Reading a minibinder's interface with ThiS

The target is the sulfur carrier protein ThiS from Gammaproteobacteria: MQLMINNETAQFPAPLSLQQLLELLEQPEKGIALALNRQVISRSLWPQIFLQEGDSVHLFNVVAGG

The starting design is an 82-residue minibinder: SGLMRAFDEGREEFRRRLPEAFPDDELTREQAFALFEAVIDAFFDLAEAEEDPEDLRARFERSFDFIANAIIQIFKEEKAAA

Structure prediction before any mutation:
Amino acid sequence: MQLMINNETAQFPAPLSLQQLLELLEQPEKGIALALNRQVISRSLWPQIFLQEGDSVHLFNVVAGG
Amino acid sequence: SGLMRAFDEGREEFRRRLPEAFPDDELTREQAFALFEAVIDAFFDLAEAEEDPEDLRARFERSFDFIANAIIQIFKEEKAAA
């Protein structure tokens, strides 16, 4: 499955939830803002939302200063 | 508090920048502001995790321009790709 993460394309297994994506990217659950296809997705929904081919994800990590 | 004041000032400044970036696209301005609010919520998550509020305030103030410009760029790139 091909996704765009912060404007870069990458390959991921399927099926994949937003929470599983963050685990693969080694991102913390706290200090992250996430948008899927221009829509903000709250942390409580990340285990329930599954990614599809060509989805665009933008992550902001405030822990690391960027 | 100083952290809450910094968030309020950041909201005001970002709201001022959005009409300049997206003068004819209210939906995009709303989506961009929602993403900015999500970033503020991420700072609140760190405050709950016992991070020092003064360090968080300084970090927010230092990174505001980067965050604001990154959000605007996200939505500008998507419009260009359409």
């Amino acid at each position: 499955m091909q996704l765009m993460i912060n404007n870069e394309t990458a390959q991921f297994p399927a099926p994949l939830s937003l929470q599983q994506l963050l685990e693969l990217l080694e991102q913390p659950e706290k200090g992250i803002a996430l948008a899927l296809n221009r829509q903000v997705i709250s942390r409580s929904l990340w285990p329930q939302i599954f990614l599809q081919e060509g989805d665009s994800v933008h992550l902001f990590n405030v822990v690391a200063g960027g | 508090s100083g952290l809450m004041r910094a968030f309020d000032e950041g909201r005001e400044e970002f709201r001022r920048r959005l009409p300049e970036a997206f003068p004819d696209d209210e939906l995009t301005r709303e989506q961009a502001f929602a993403l900015f609010e999500a970033v503020i919520d991420a700072f609140f998550d760190l405050a709950e995790a016992e991070e020092d509020p003064e360090d968080l305030r300084a970090r927010f103030e230092r990174s505001f321009d980067f965050i604001a410009n990154a959000i605007i760029q996200i939505f500008k790139e998507e419009k260009a790709a359409a």

The site on ThiS centers on strands that present Ile32, Ala33, Ala35, His58 and Phe60. Loops extend this largely nonpolar surface with Gly31, Val40, Val62 and Val63, while Asn7, Arg38 and the helical Arg43 offer polar partners. The binder lays its second and third helices across it.

All structures here are computed, and so is every verdict on whether a change strengthens, weakens or maintains binding; nothing is measured. Each round alters the incumbent, the best design so far, and is compared with it. Changes always refer to the binder.

Round 1. Problem: What do A42E and F43V do together in helix 2? Solution: The variant comes out behind in the prediction. Binder Ala42 rests against target Gly31, Ile32 and Val62. Glutamate instead touches the target's Ala33, hydrogen-bonds to its Gly31 backbone and forms a salt bridge with its Arg43. Binder Val43 still meets target Val62, but binder Leu46 loses target Gly31 and Val62. The polar gains may not repay the lost packing, though neither change can be blamed alone.

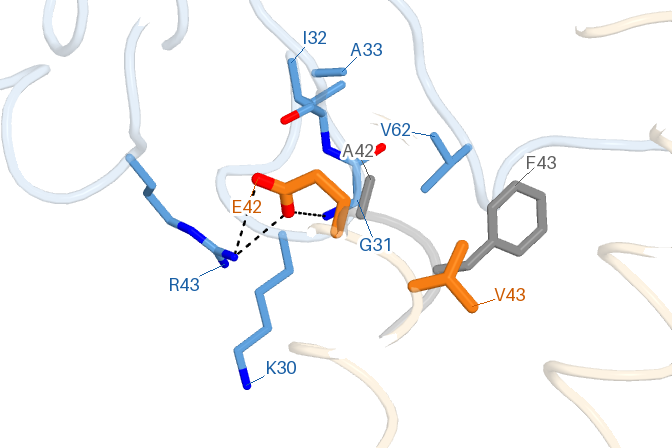
A42E and F43V near target Gly31, Arg43 and Val62, with old side chains gray, new ones orange and target residues blue. In every panel, a dashed line is a polar contact in that particular model; the discussion ignores those that don't recur across predictions.

Round 2. Problem: How does the design respond to A42W in helix 2 and E78W in helix 3? Solution: The modelled interface deteriorates severely. In the incumbent, Ala42 lies against the target and Glu78 pairs with target Arg38. The variant cannot be placed reliably, so there are no new contacts to read. Crowding is a plausible cause, since tryptophan needs far more room than alanine.

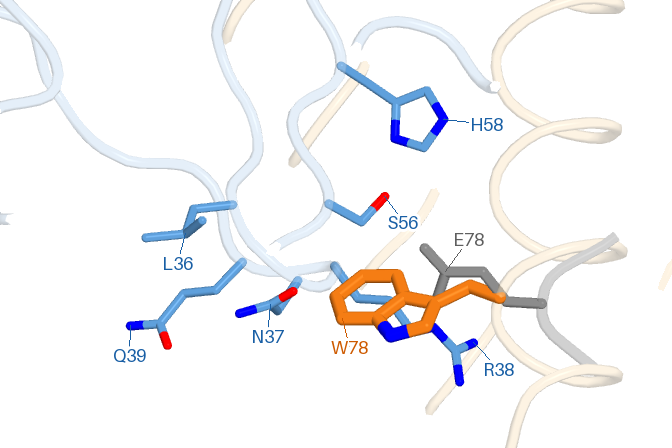
E78W, with the variant laid onto the earlier design's pose, near target Arg38, Ser56 and His58.

Round 3. Problem: What follows from the loop changes E50G and A82Q? Solution: The pair is predicted to be helpful, and both enter the incumbent. Neither position holds a steady contact with ThiS before or after. Elsewhere, binder Leu46 gains a contact with target Lys30. A flexible glycine might let the end of helix 2 settle differently, but the contacts do not establish a cause or say which change matters.

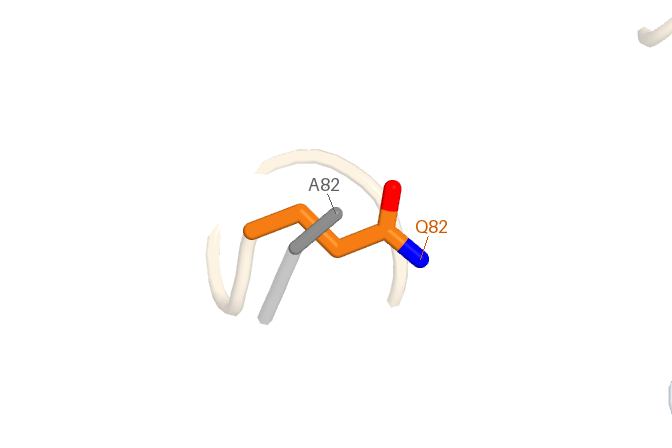
A82Q, with no target residue close enough to draw.

Round 4. Problem: What happens with A34Q in helix 2 and F75E in helix 3? Solution: This design is less likely to bind, by the model. Position 34 only grazes target Val40 either way. Binder Phe75 lies against target Arg38, and its replacement forms a salt bridge there while binder Glu78 loses its own. The design appears to give up an aromatic contact merely to move a charge pair, although F75E is not tested alone.

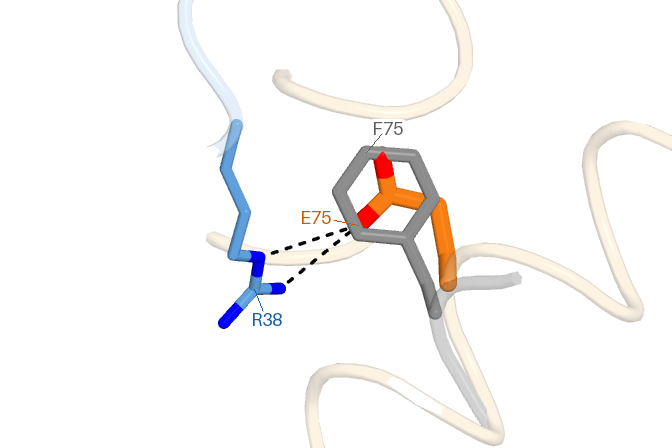
F75E beside target Arg38.

Round 5. Problem: What is the effect of F66K in helix 3? Solution: The prediction is about level, and the incumbent keeps Phe66. That ring has no consistent partner on ThiS, and lysine only brushes target Gly66. With so little contact, even a switch from aromatic to charged seems to matter little.

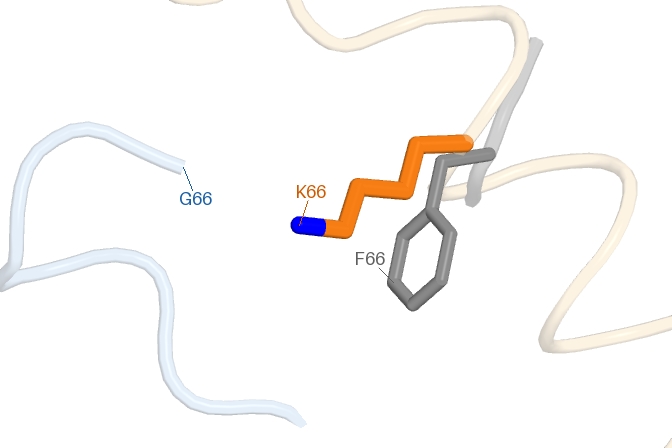
F66K beside target Gly66.

Round 6. Problem: How does L46E fare in helix 2? Solution: It is predicted to diminish binding. Binder Leu46 spans target Lys30, Gly31, Val62 and Val63, whereas glutamate retains only Val63. Leucine's branched hydrocarbon probably suits the job of bridging these two loops, where a carboxylate would be costly to shield from water.

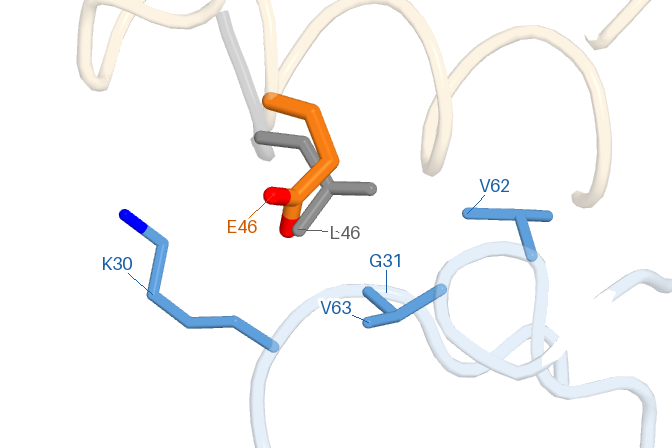
L46E among target Lys30, Gly31, Val62 and Val63.

Round 7. Problem: What about T28W with L46K, toward opposite ends of helix 2? Solution: The variant falls far behind in the prediction. Tryptophan replaces binder Thr28's hydrogen bond to target Arg38 with a packing contact. Binder Lys46 keeps only target Val63, just as glutamate does, and binder Ala42 loses target Ile32. That both charges shed the same contacts suggests position 46 needs a nonpolar side chain. The steeper fall here could involve either change.

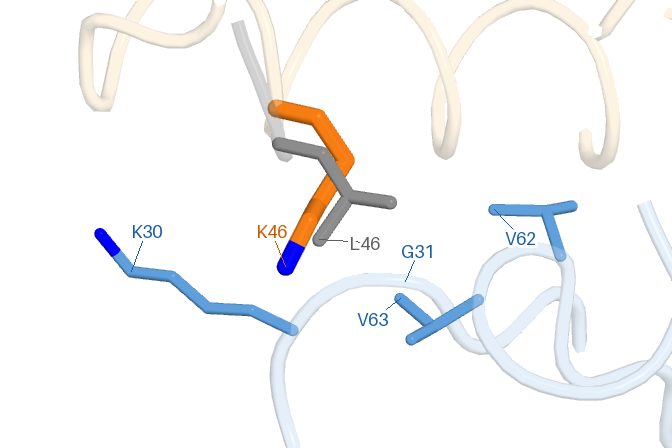
L46K with target Lys30, Gly31, Val62 and Val63.

Round 8. Problem: Where does R59Y, in helix 3, leave the design? Solution: The change is predicted to be harmless but brings no advantage, so Arg59 stays. The arginine touches target Ala64 and hydrogen-bonds to the backbone of target Val62. Tyrosine keeps only the Ala64 contact. The hydrogen bond may be worth little, as often happens when water can compete for it.

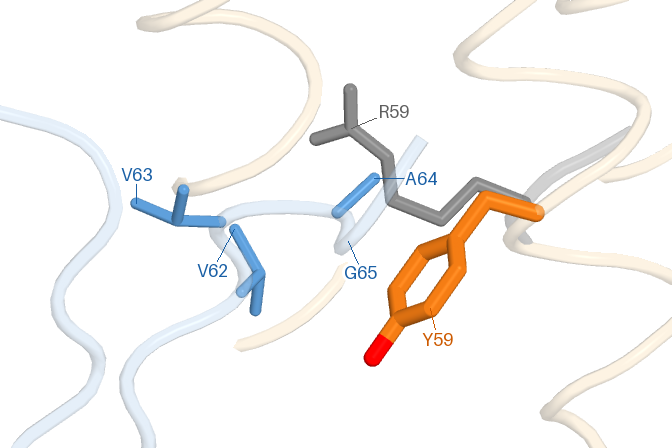
R59Y alongside target Val62, Val63, Ala64 and Gly65.

Round 9. Problem: What does adding a hydroxyl through A42S do? Solution: It is predicted to be very harmful. Serine keeps alanine's contacts with target Gly31 and Val62, and trades packing against target Ile32 for a hydrogen bond to its backbone. Meanwhile, binder Val39 loses target Ala33, and binder Leu46 loses target Val62. Accommodating a polar group in this close fit may shift the helix enough to loosen its neighbors.

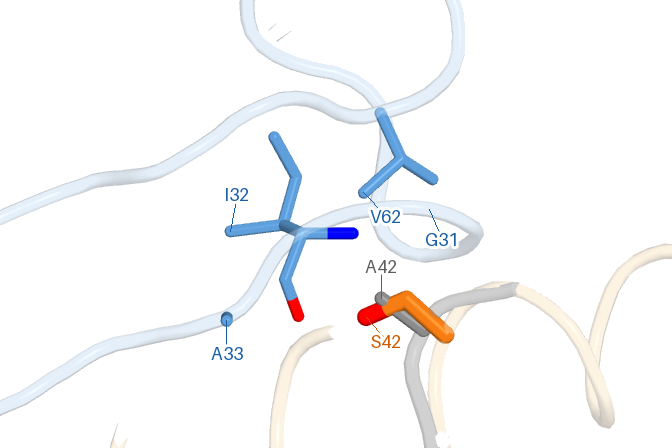
A42S next to target Gly31, Ile32, Ala33 and Val62.

Round 10. Problem: What does removing a charge through E78Q do? Solution: The variant comes out far ahead in the prediction and becomes the incumbent. Glutamine still lies against target Arg38, without the salt bridge. That arginine also loses its hydrogen bond to binder Gln31, but now packs against binder Ile74 and hydrogen-bonds to its backbone. A neutral neighbor may free the arginine to sit more favorably on helix 3. A salt bridge is evidently no guarantee that a residue is the best choice.

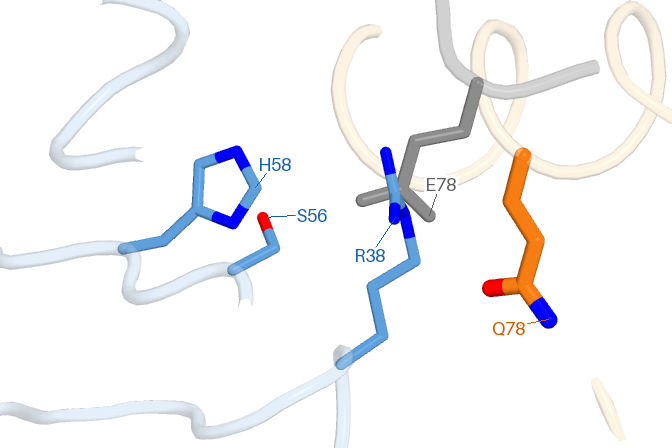
E78Q near target Arg38, Ser56 and His58.

Round 11. Problem: How does D45W play out in helix 2? Solution: The modelled interface deteriorates. In this incumbent, Asp45 only skims target Lys30 and Arg43, while tryptophan presses against both and reaches target Glu29. Binder Ala42 picks up target Val62, but binder Val39 loses target Ala33. A small acid may suit these positively charged surroundings better than a large ring, despite touching less.

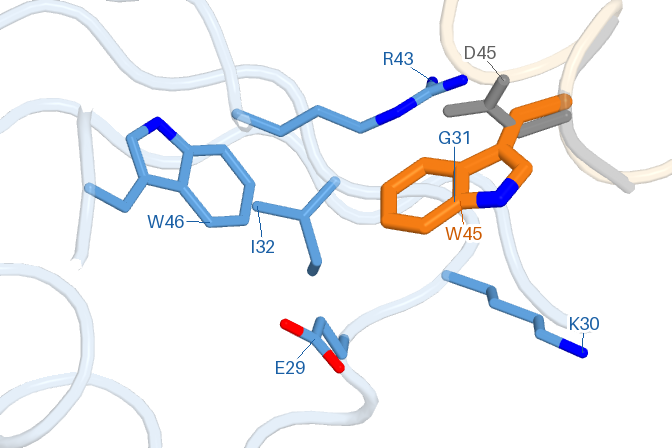
D45W with target Glu29, Lys30, Arg43 and Trp46.

Round 12. Problem: What comes of A42L? Solution: The design is far less likely to bind, by the model. The incumbent's Ala42 nestles against target Gly31 and Ile32, and with leucine no dependable arrangement emerges. Leucine is nonpolar too, so bulk is the likely trouble. Size cannot be the whole story, since serine also fares very poorly and the glutamate variant loses less. Alanine seems to suit the spot by being both small and nonpolar.

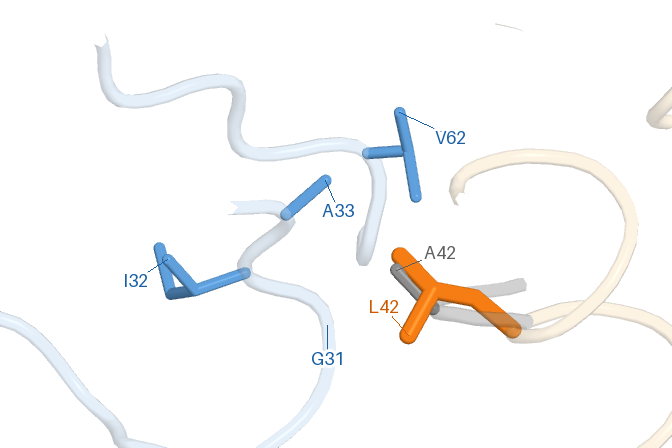
A42L beside target Gly31, Ile32, Ala33 and Val62.

Round 13. Problem: How do D45Y and A49M, a turn apart on helix 2, affect the design? Solution: Together they are predicted to diminish binding sharply. Tyrosine lies against target Lys30 and Arg43, which aspartate only brushes, and methionine loses alanine's faint touch on that lysine. Binder Ala42 exchanges target Ile32 for Val62, and binder Arg59 gains a hydrogen bond to the target's Val63 backbone. Replacing the acid with a ring may again be costly, but the contacts do not explain the size of the drop, and A49M may share the blame.

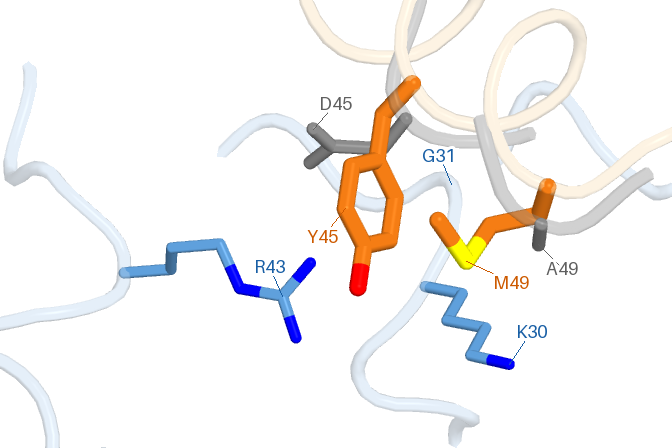
D45Y and A49M near target Lys30, Gly31 and Arg43.

Round 14. Problem: What results from A21V in helix 1 with I74E in helix 3? Solution: The combination is predicted to be harmful. Position 21 has no lasting target contact in either form. Binder Ile74 packs against target Arg38, His58 and Phe60. Glutamate keeps only His58 of these and turns to target Asn6 and Asn7, its backbone hydrogen bond moving from Arg38 to Asn7. Helix 2 gains contacts through Thr28, Ala38 and Ala42, but these probably cannot replace isoleucine's nonpolar cover over target Phe60.

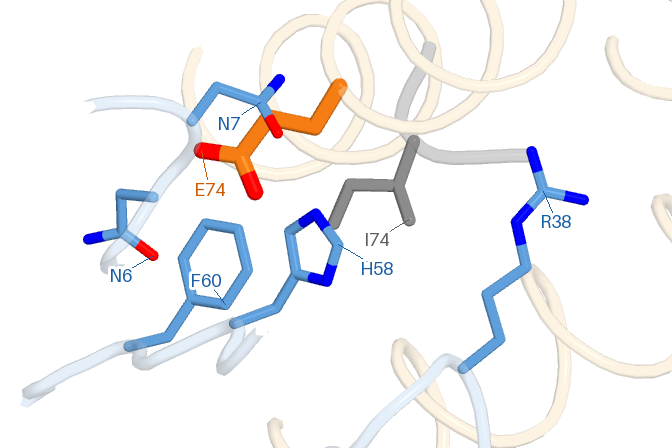
I74E among target Asn6, Asn7, Arg38, His58 and Phe60.

Round 15. Problem: What do L35F in helix 2 and Q78W in helix 3 bring? Solution: The variant trails the incumbent in the prediction. Phenylalanine keeps leucine's contacts with target Ala35, Val40 and Phe60, adding Ala33 and Leu34. Tryptophan keeps target Arg38, reaches target Ala35 and His58, and hydrogen-bonds to target Ser56. Binder Thr28 and Gln31 also engage that arginine. However, binder Ile71 loses target Phe60, and the backbone hydrogen bonds involving binder Arg59 and Ile74 disappear. The larger rings may win their contacts by nudging helix 3 out of place.

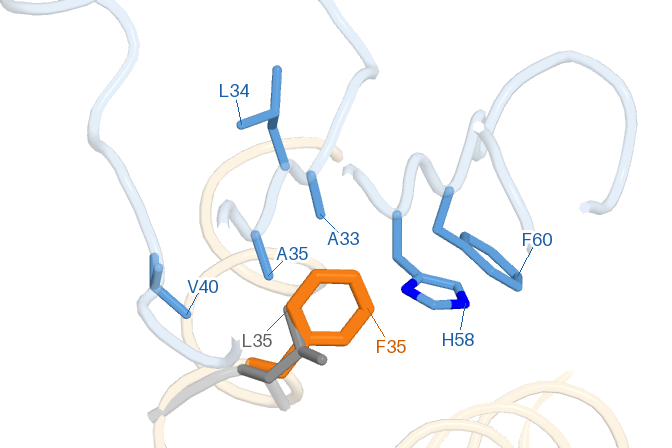
L35F with target Ala33, Leu34, Ala35, Val40 and Phe60.

Round 16. Problem: How do Q31L in helix 2 and Q78A compare with the incumbent? Solution: Predicted binding is essentially unchanged, and neither is kept. Binder Gln31 has only a glancing contact with target Arg38, which leucine gives up. Alanine at 78 still touches that arginine. This suggests that the gain in round 10 owes more to removing the acid than to glutamine's amide.

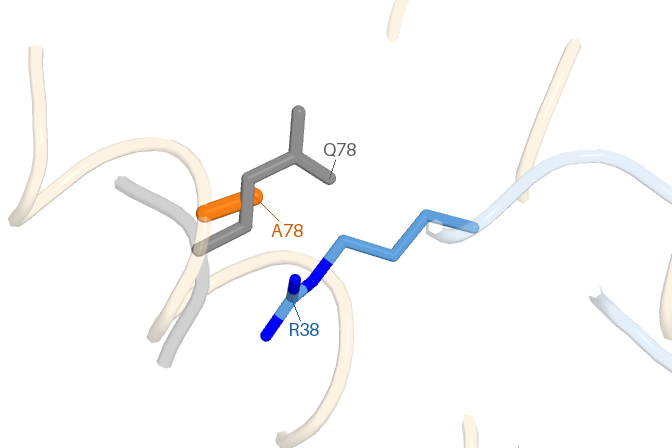
Q78A beside target Arg38.

Round 17. Problem: What happens when P19L in helix 1 accompanies F66K? Solution: The pair is predicted to boost binding, and both changes are kept. Neither position contacts ThiS steadily before or after, so the interface offers no explanation. Proline tends to disrupt helices, and leucine may steady helix 1. F66K alone is neutral in round 5, but on an earlier incumbent, so P19L cannot take sole credit.

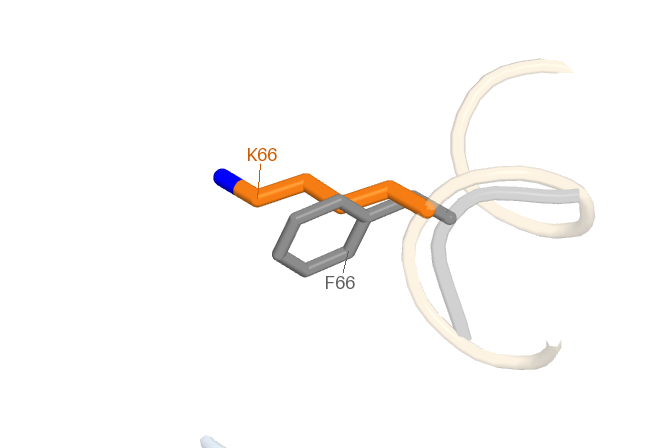
F66K, with no target residue near enough to be shown.

The best design overall carries P19L, E50G, F66K, E78Q and A82Q. Its interface is modelled with confidence, and it comes out far ahead of the start in the prediction.

Its sequence is: SGLMRAFDEGREEFRRRLLEAFPDDELTREQAFALFEAVIDAFFDLAEAGEDPEDLRARFERSFDKIANAIIQIFKEQKAAQ

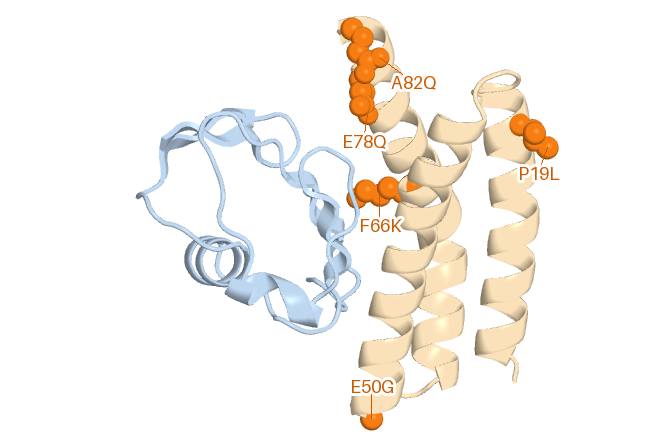
The whole final complex, with ThiS pale blue, the binder pale orange and side chains that differ from the start as orange spheres.

What does ThiS want from a binder? The predictions favor a closely fitted nonpolar face on two helices. Binder Leu35, Val39, Ala70, Ile71 and Ile74 gather around target Phe60, while binder Ala38 and Phe43 meet target Val40 and Val62, respectively. The clearest preferences are for alanine at binder position 42, against target Gly31 and Ile32, and for a nonpolar residue such as leucine at 46, bridging two target loops.

Around that core, the predictions favor the binder's small, acidic Asp45 facing target Arg43. Target Arg38 appears best served by the binder's Phe75 ring, its Ile74 backbone and a modest, neutral residue at 78, such as glutamine or alanine. Binder positions 31, 59 and 66 tolerate the replacements tried. The predictions argue against charge at 46 and against bulk or polarity at 42, as well as aromatic rings at 45. On the weaker evidence of paired changes, they also discourage acids at 74 and 75 and large rings at 35 and 78. An added contact is best weighed against what its neighbors lose.